# Editing a nanobody against a Pseudomonas DUF2218 protein

The surface this nanobody covers is mostly helical, with a few loop residues alongside. It is rich in arginine and histidine, mixed with aromatic and other nonpolar side chains. It belongs to a DUF2218 domain-containing protein from Pseudomonas, and the sequence shown may be a single domain of that protein.

Target sequence: MPESRATVSTEHAVRCVTRLCRHWSHKFQVSFDESRGEIFFDPARCVLTVIEGGLQVLIEAPDEATLDQLEPVVADHLQRMVADEALQISWQR

Starting nanobody (VHH) sequence: EVQLLESGGGEVQPGGSLRLSCAASGFTLGDYIMHWYRQAPGKQREWVSTIFDDGDTDYASSVKGRFTISRDNAKNTLYLQMSSLRAEDTAVYYCAKLGDGPETTEEDDYWGQGTLVTVKP

Folding the sequences together gives this model.
Amino acid sequence: MPESRATVSTEHAVRCVTRLCRHWSHKFQVSFDESRGEIFFDPARCVLTVIEGGLQVLIEAPDEATLDQLEPVVADHLQRMVADEALQISWQR
Amino acid sequence: EVQLLESGGGEVQPGGSLRLSCAASGFTLGDYIMHWYRQAPGKQREWVSTIFDDGDTDYASSVKGRFTISRDNAKNTLYLQMSSLRAEDTAVYYCAKLGDGPETTEEDDYWGQGTLVTVKP
Repeated sequence: MPESRATVSTEHAVRCVTRLCRHWSHKFQVSFDESRGEIFFDPARCVLTVIEGGLQVLIEAPDEATLDQLEPVVADHLQRMVADEALQISWQR
Repeated sequence: EVQLLESGGGEVQPGGSLRLSCAASGFTLGDYIMHWYRQAPGKQREWVSTIFDDGDTDYASSVKGRFTISRDNAKNTLYLQMSSLRAEDTAVYYCAKLGDGPETTEEDDYWGQGTLVTVKP
């Protein structure tokens, strides 16, 4: 499957993961703890992993068009989880 | 159907206080991330404050220390307590619920119709 990845610097990585996963658990199947979250958008998925100094984000999707759609959505939602901190999110495929 | 209905706006002198309310229906407000935004005439919409589903809050630097976001889950209502109001706080204030879908963006959020706050110069 096509993949897109970003490494995001933030002082609030655990907050990003837990808030985003709780938010999307209203609509999607989500599994998470304080170090990792996985959201199933069927057929795509998003994985967030807490690392030193921030988090890593993986999007897996069935095609490039779905990656194009999901990248800005995931970035926008991440930014909204830490509204007083500007995140820099650069996707790499 | 999700509905958000703002109230409590009006005219106020500089340094005054107002409390805005946002009555929600069609969902349980306390389970979702809720926001206040504002839009002054001729300007872009500006984020003001957020209350997260865990009860944590965030504020724009321009309002921090003067505004308090809160909610009453029994009444399914969001509040914005505004104090020490300034002329630059004059705007239409909107409450918003963050959208649920992966295809959703800020424009797919649910918004109220707004309530006008006018702080006299």

Every structure here is computed, and each outcome comes from comparing predicted interfaces rather than from measurement. The binder meets the target through its three variable loops, CDR1, CDR2 and CDR3, and a few framework residues. Each variant is made from the running best and compared with it, beginning with the starting design.

1. The binder's Gly101, in CDR3, only grazes the target's Trp24, Lys27, Phe28, Val73 and His77. What does Gly101His do? The modelled interaction gets weaker. The variant cannot be placed reliably on the target, so its contacts are unknown. With so many neighbors close by, there may be too little room for a histidine ring, or the loop may need glycine's backbone freedom.

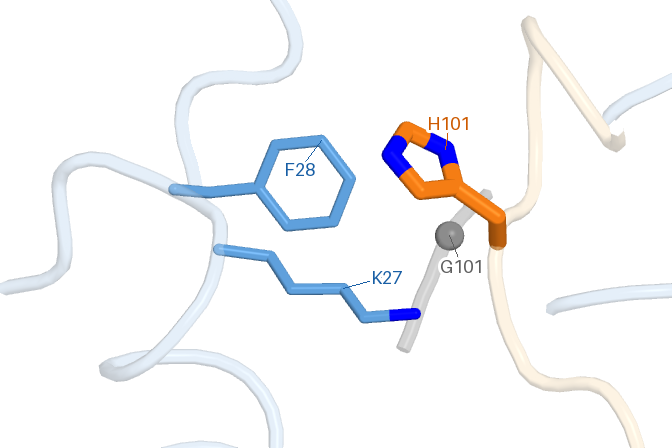
Gly101His beside the target's Lys27 and Phe28, with the old residue in gray, the new side chain in orange and target residues in blue. Throughout, dashed lines are the polar contacts of just the one model drawn; the text counts only contacts that most of the models share.

2. Also in CDR3, Gly99 makes a backbone hydrogen bond to the target's His23. How does Gly99Lys fare? Predicted affinity decreases, and no dependable binding geometry emerges. Lysine has the backbone groups needed for the same bond, so a likely explanation is that adding a side chain disturbs how this stretch of loop lies against the target.

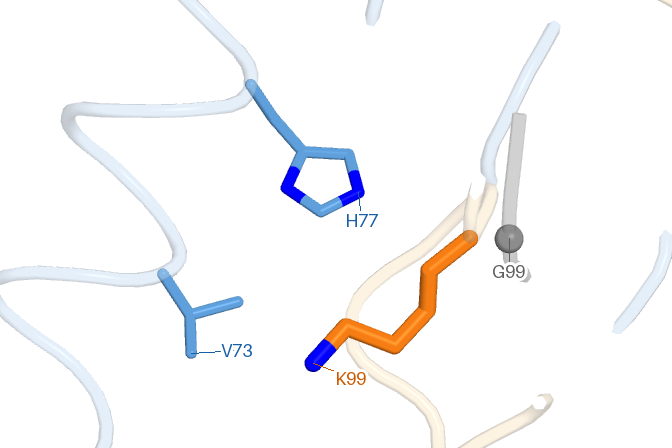
Gly99Lys, overlaid on the earlier design's pose, with the target's Val73 and His77.

3. Asp53 in the binder's CDR2 forms a salt bridge with the target's Arg22. What follows from Asp53Leu? The edit is predicted to be severely damaging, and the binder's position becomes uncertain. Leucine is fairly close to aspartate in shape but has no charge, which suggests that the pairing with arginine is what matters.

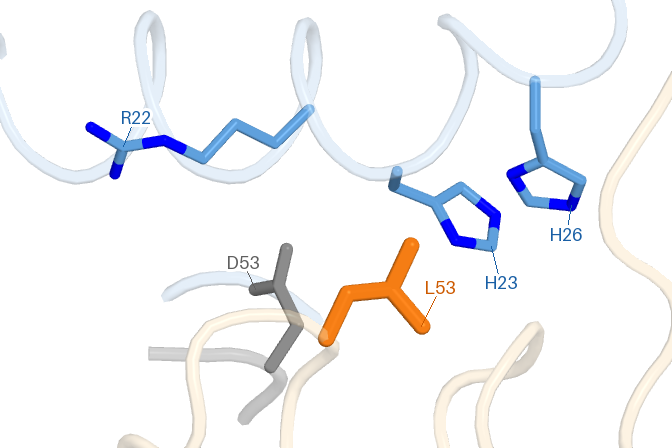
Asp53Leu with the target's Arg22, His23 and His26.

4. Pro102 in CDR3 rests against the target's Phe28 and Phe41. Is Pro102Gly likely to help or hurt? It is expected to hurt, and the resulting complex is too uncertain to describe. Glycine removes both a small nonpolar ring, well suited to aromatic neighbors, and a restraint on the backbone. Either loss could be responsible.

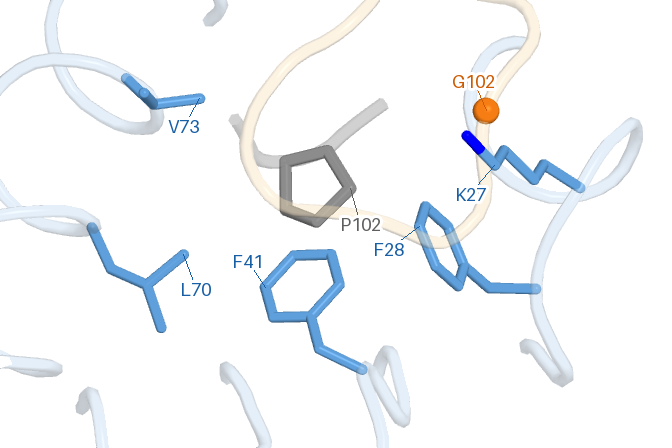
Pro102Gly, overlaid on the earlier design's pose, with the target's Lys27, Phe28, Phe41, Leu70 and Val73.

5. The binder's Phe52, in CDR2, lies against the target's Arg19 and Met81. What happens with Phe52Glu? Predicted affinity decreases sharply, with no trustworthy placement of the binder. Glutamate could in principle pair with arginine, but it probably cannot replace the broad, flat face that an aromatic ring offers to both arginine and methionine.

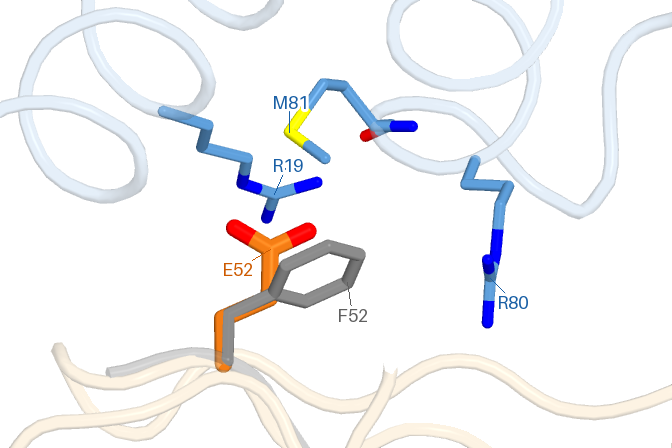
Phe52Glu, overlaid on the earlier design's pose, with the target's Arg19, Arg80 and Met81.

6. Asp53Ile puts a branched, nonpolar side chain where the binder's aspartate pairs with the target's Arg22. How does this variant compare with the running best? It underperforms in silico, and its contacts cannot be read with confidence. Like leucine, isoleucine cannot form a salt bridge, so the missing charge is again the likely cause.

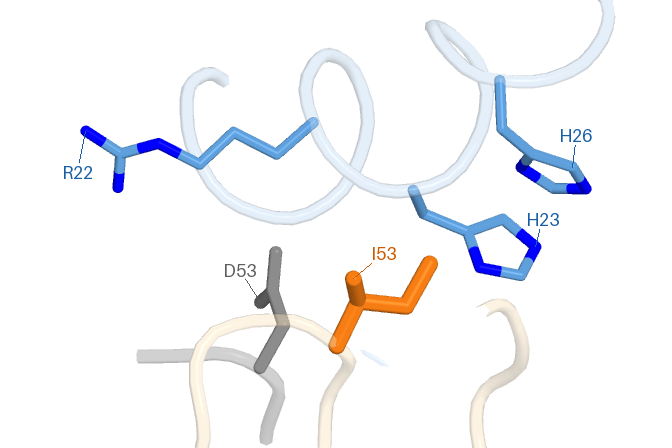
Asp53Ile with the target's Arg22, His23 and His26.

7. Phe52Leu exchanges the binder's ring beside the target's Arg19 and Met81 for an aliphatic side chain. What is the effect? The modelled interaction gets much weaker, and where the binder sits is left unresolved. Being nonpolar is apparently insufficient here. Leucine is smaller and lacks the aromatic face that can stack against arginine.

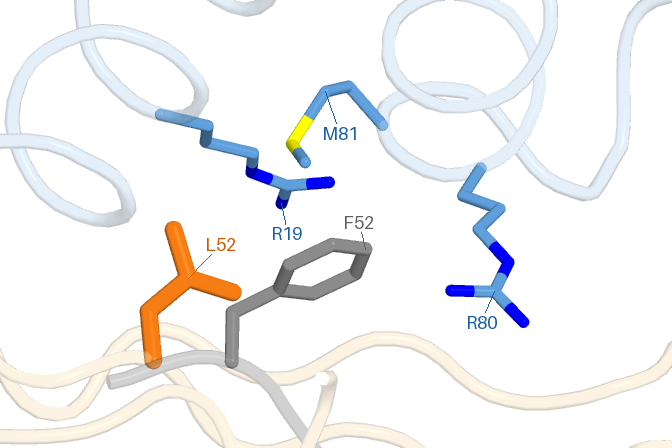
Phe52Leu with the target's Arg19, Arg80 and Met81.

8. Glu103 in CDR3 makes only glancing contact with the target's Lys27, Gln69 and Val73. What does Glu103Tyr do? Predicted affinity increases, and the edit is carried forward in a new running best. The tyrosine settles against the target's Leu70. Elsewhere, the binder's Trp47 gains contact with the target's Asp84, and the binder's Thr105 with the target's Val73. A ring plausibly suits this partly nonpolar stretch of helix better than a carboxylate, though the other new contacts may contribute.

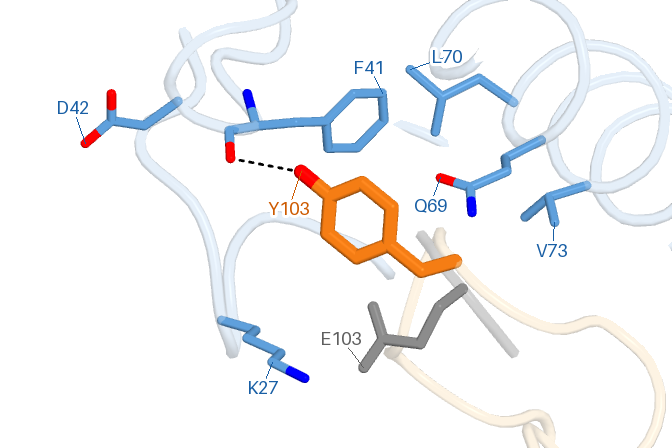
Glu103Tyr with the target's Lys27, Phe41, Asp42, Gln69, Leu70 and Val73.

9. The binder's Leu98, in CDR3, sits among the target's His23, His77 and Arg80. How does Leu98Glu fare? It is predicted to be highly damaging. The glutamate still touches His77 and Arg80 and forms a salt bridge with the latter, but the His23 contact is gone. The cost of stripping water from a charge and giving up leucine's packing probably outweighs the new ion pair.

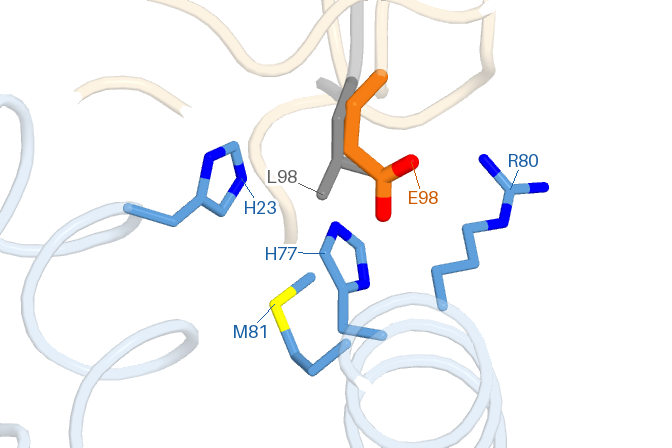
Leu98Glu with the target's His23, His77, Arg80 and Met81.

10. Asp53Phe places an aromatic ring at the CDR2 position that forms a salt bridge with the target's Arg22. Which way does predicted affinity move? It decreases greatly. The ring lies against the target's Arg19, Arg22 and His23. In CDR3, Pro102 picks up the target's Val73 as Thr105 loses it, and Tyr103 meets the target's Phe41. The added packing seems unable to replace the salt bridge, consistent with the leucine and isoleucine variants.

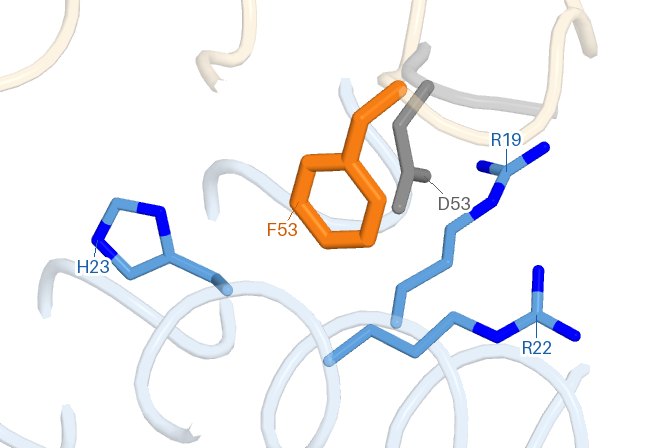
Asp53Phe with the target's Arg19, Arg22 and His23.

11. In the running best, the binder's Gly99 makes backbone hydrogen bonds to the target's His23 and His77. What comes of Gly99Ser? The variant underperforms in silico by a wide margin. Serine makes its backbone bond to the target's Arg80 instead, and the binder's Tyr103 reaches the target's Phe41. The binder's Tyr32, Trp47 and Asp53 lose their respective interactions with the target's His26, Asp84 and Arg22. Such scattered losses suggest that even a small side chain here shifts the whole binder.

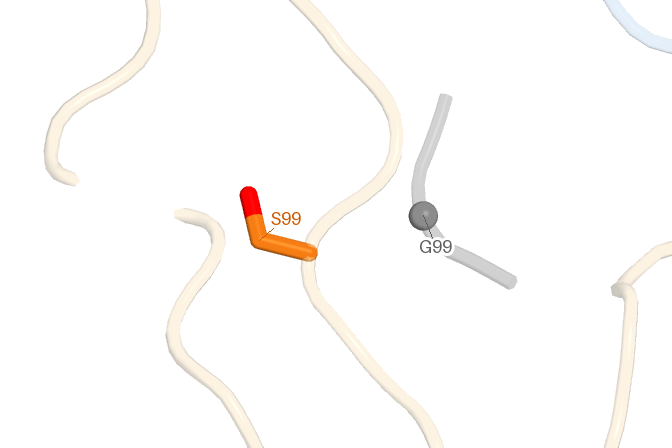
Gly99Ser, with no target residue near enough to be drawn.

12. Pro102Met puts a long, flexible, nonpolar side chain where the binder's proline meets the target's Phe28 and Phe41. What is the result? The modelled interaction gets far weaker, and no reliable arrangement of the complex is found. Methionine often packs well with aromatic rings, so this result, together with glycine's, points to proline's compact shape or its hold on the backbone.

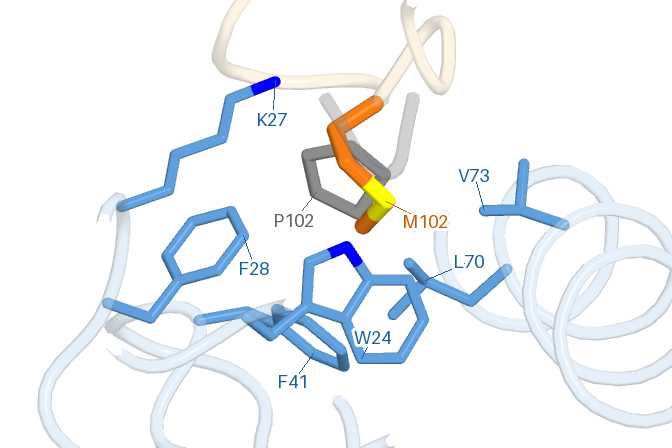
Pro102Met with the target's Trp24, Lys27, Phe28, Phe41, Leu70 and Val73.

13. Phe52Asn swaps the CDR2 ring that touches the target's Arg19 and Met81 for a neutral amide. Does the prediction change? The edit is expected to hurt badly, and the new contacts cannot be assigned. Acidic, aliphatic and neutral polar replacements all lack the ring, which makes its loss the simplest shared explanation.

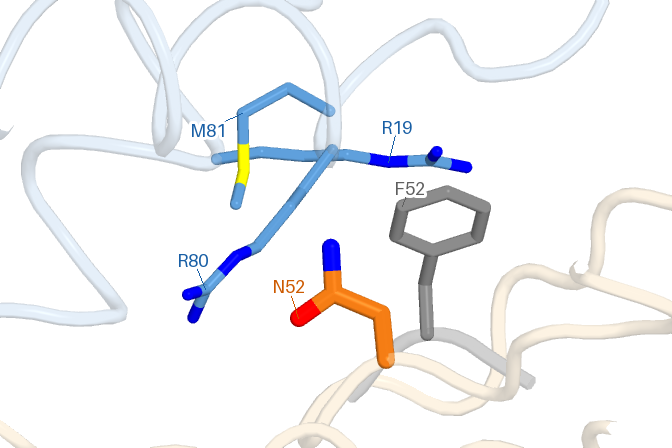
Phe52Asn with the target's Arg19, Arg80 and Met81.

14. Pro102Trp brings an aromatic side chain to the CDR3 position that contacts the target's Phe28 and Phe41. How does it do? Predicted affinity decreases steeply, and the binding mode is unclear. Tryptophan may be too bulky for the site, and like glycine and methionine it gives up the ring that presumably shapes the loop.

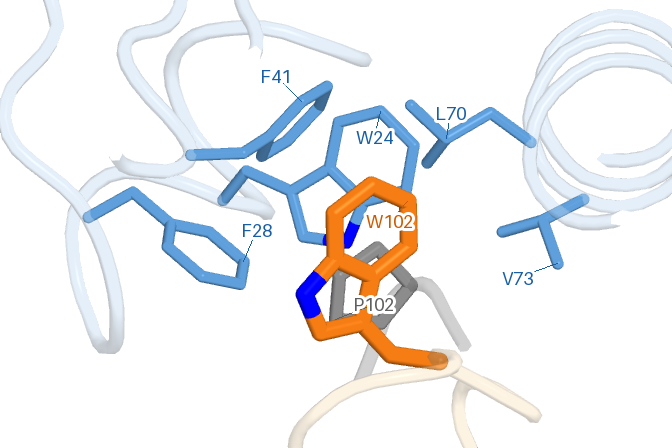
Pro102Trp with the target's Trp24, Phe28, Phe41, Leu70 and Val73.

15. Phe52Tyr adds a hydroxyl to the binder's ring where it lies against the target's Arg19 and Met81. What is the effect? The variant outperforms the running best in silico and takes its place, carrying Phe52Tyr forward alongside Glu103Tyr. Tyrosine keeps both contacts and adds a hydrogen bond to the backbone of the target's Ala83. The binder's Asp54 also gains a salt bridge with the target's Arg19, and its Asp58 comes against the target's Asp84. The benefit probably comes from adding a polar anchor while preserving aromatic packing.

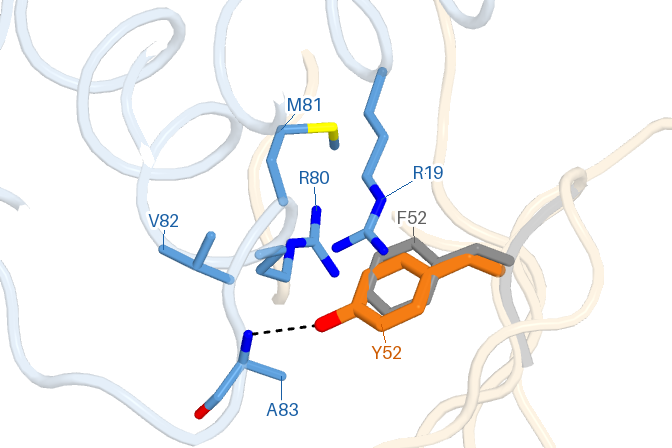
Phe52Tyr with the target's Arg19, Arg80, Met81, Val82 and Ala83.

16. Asp100 in CDR3 makes a backbone hydrogen bond to the target's Trp24 and leans on its Lys27. What does Asp100Glu do? It is predicted to be tolerated, with essentially no change, and is not carried forward. Glutamate keeps both interactions and adds packing against Trp24, while the binder's Tyr103 trades the target's Gln69 for Phe41. The unchanged charge and backbone bond may explain why the extra length matters little.

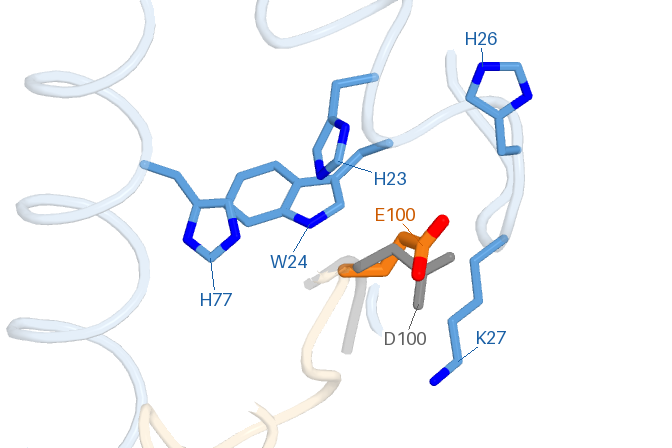
Asp100Glu with the target's His23, Trp24, His26, Lys27 and His77.

17. The binder's Asp58, in CDR2, touches the target's Asp84, bringing like charges close together. How does Asp58Asn fare? The modelled interaction gets weaker. Asparagine keeps the contact without the charge repulsion, and the binder's Tyr52 gains a hydrogen bond to the backbone of the target's Arg80. These changes look favorable, so the contacts do not explain the result.

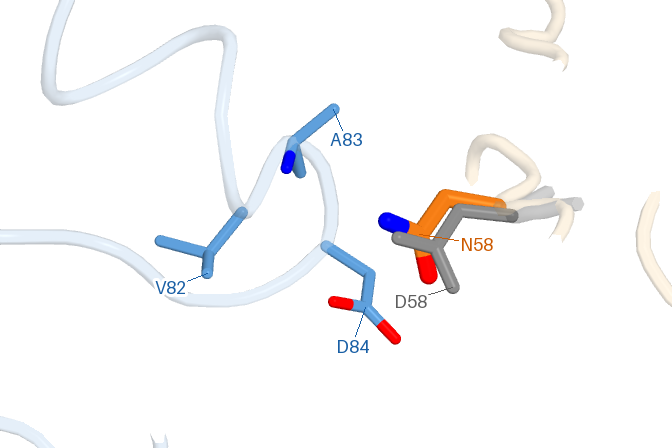
Asp58Asn with the target's Val82, Ala83 and Asp84.

The best design overall carries Phe52Tyr and Glu103Tyr. It far outperforms the starting design in silico, although confidence in its predicted interface is only moderate.

Final sequence: EVQLLESGGGEVQPGGSLRLSCAASGFTLGDYIMHWYRQAPGKQREWVSTIYDDGDTDYASSVKGRFTISRDNAKNTLYLQMSSLRAEDTAVYYCAKLGDGPYTTEEDDYWGQGTLVTVKP

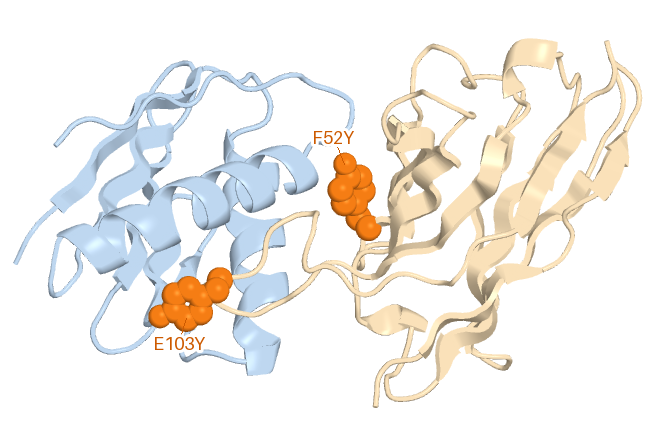
The whole final complex, with the target in pale blue, the binder in pale orange and the side chains from Phe52Tyr and Glu103Tyr as orange spheres.

In the binder's CDR2, the predictions favor an aromatic ring followed by acidic side chains. Position 52 does best with tyrosine, which covers the target's Arg19 and Met81 and bonds to its backbone, whereas glutamate, leucine and asparagine are all very costly. The binder's Asp53, Asp54 and Asp56 pair with the target's Arg19 and Arg22. Of these only Asp53 is tested, and every nonpolar replacement tried lowers predicted affinity. Aspartate is also preferred to asparagine at binder position 58, despite the neighboring negative charge.

In CDR3, the predictions favor keeping nonpolar Leu98 against the target's histidines and Arg80, glycine at positions 99 and 101, and compact, rigid Pro102 against the target's Phe28 and Phe41. Binder position 100 accepts either acidic residue, and position 103 prefers tyrosine to glutamate. The edits to avoid are those that add side chains to these glycines, replace the proline, remove the charge at position 53, or trade the packing at positions 52 and 98 for a negative charge, even with a target arginine close by.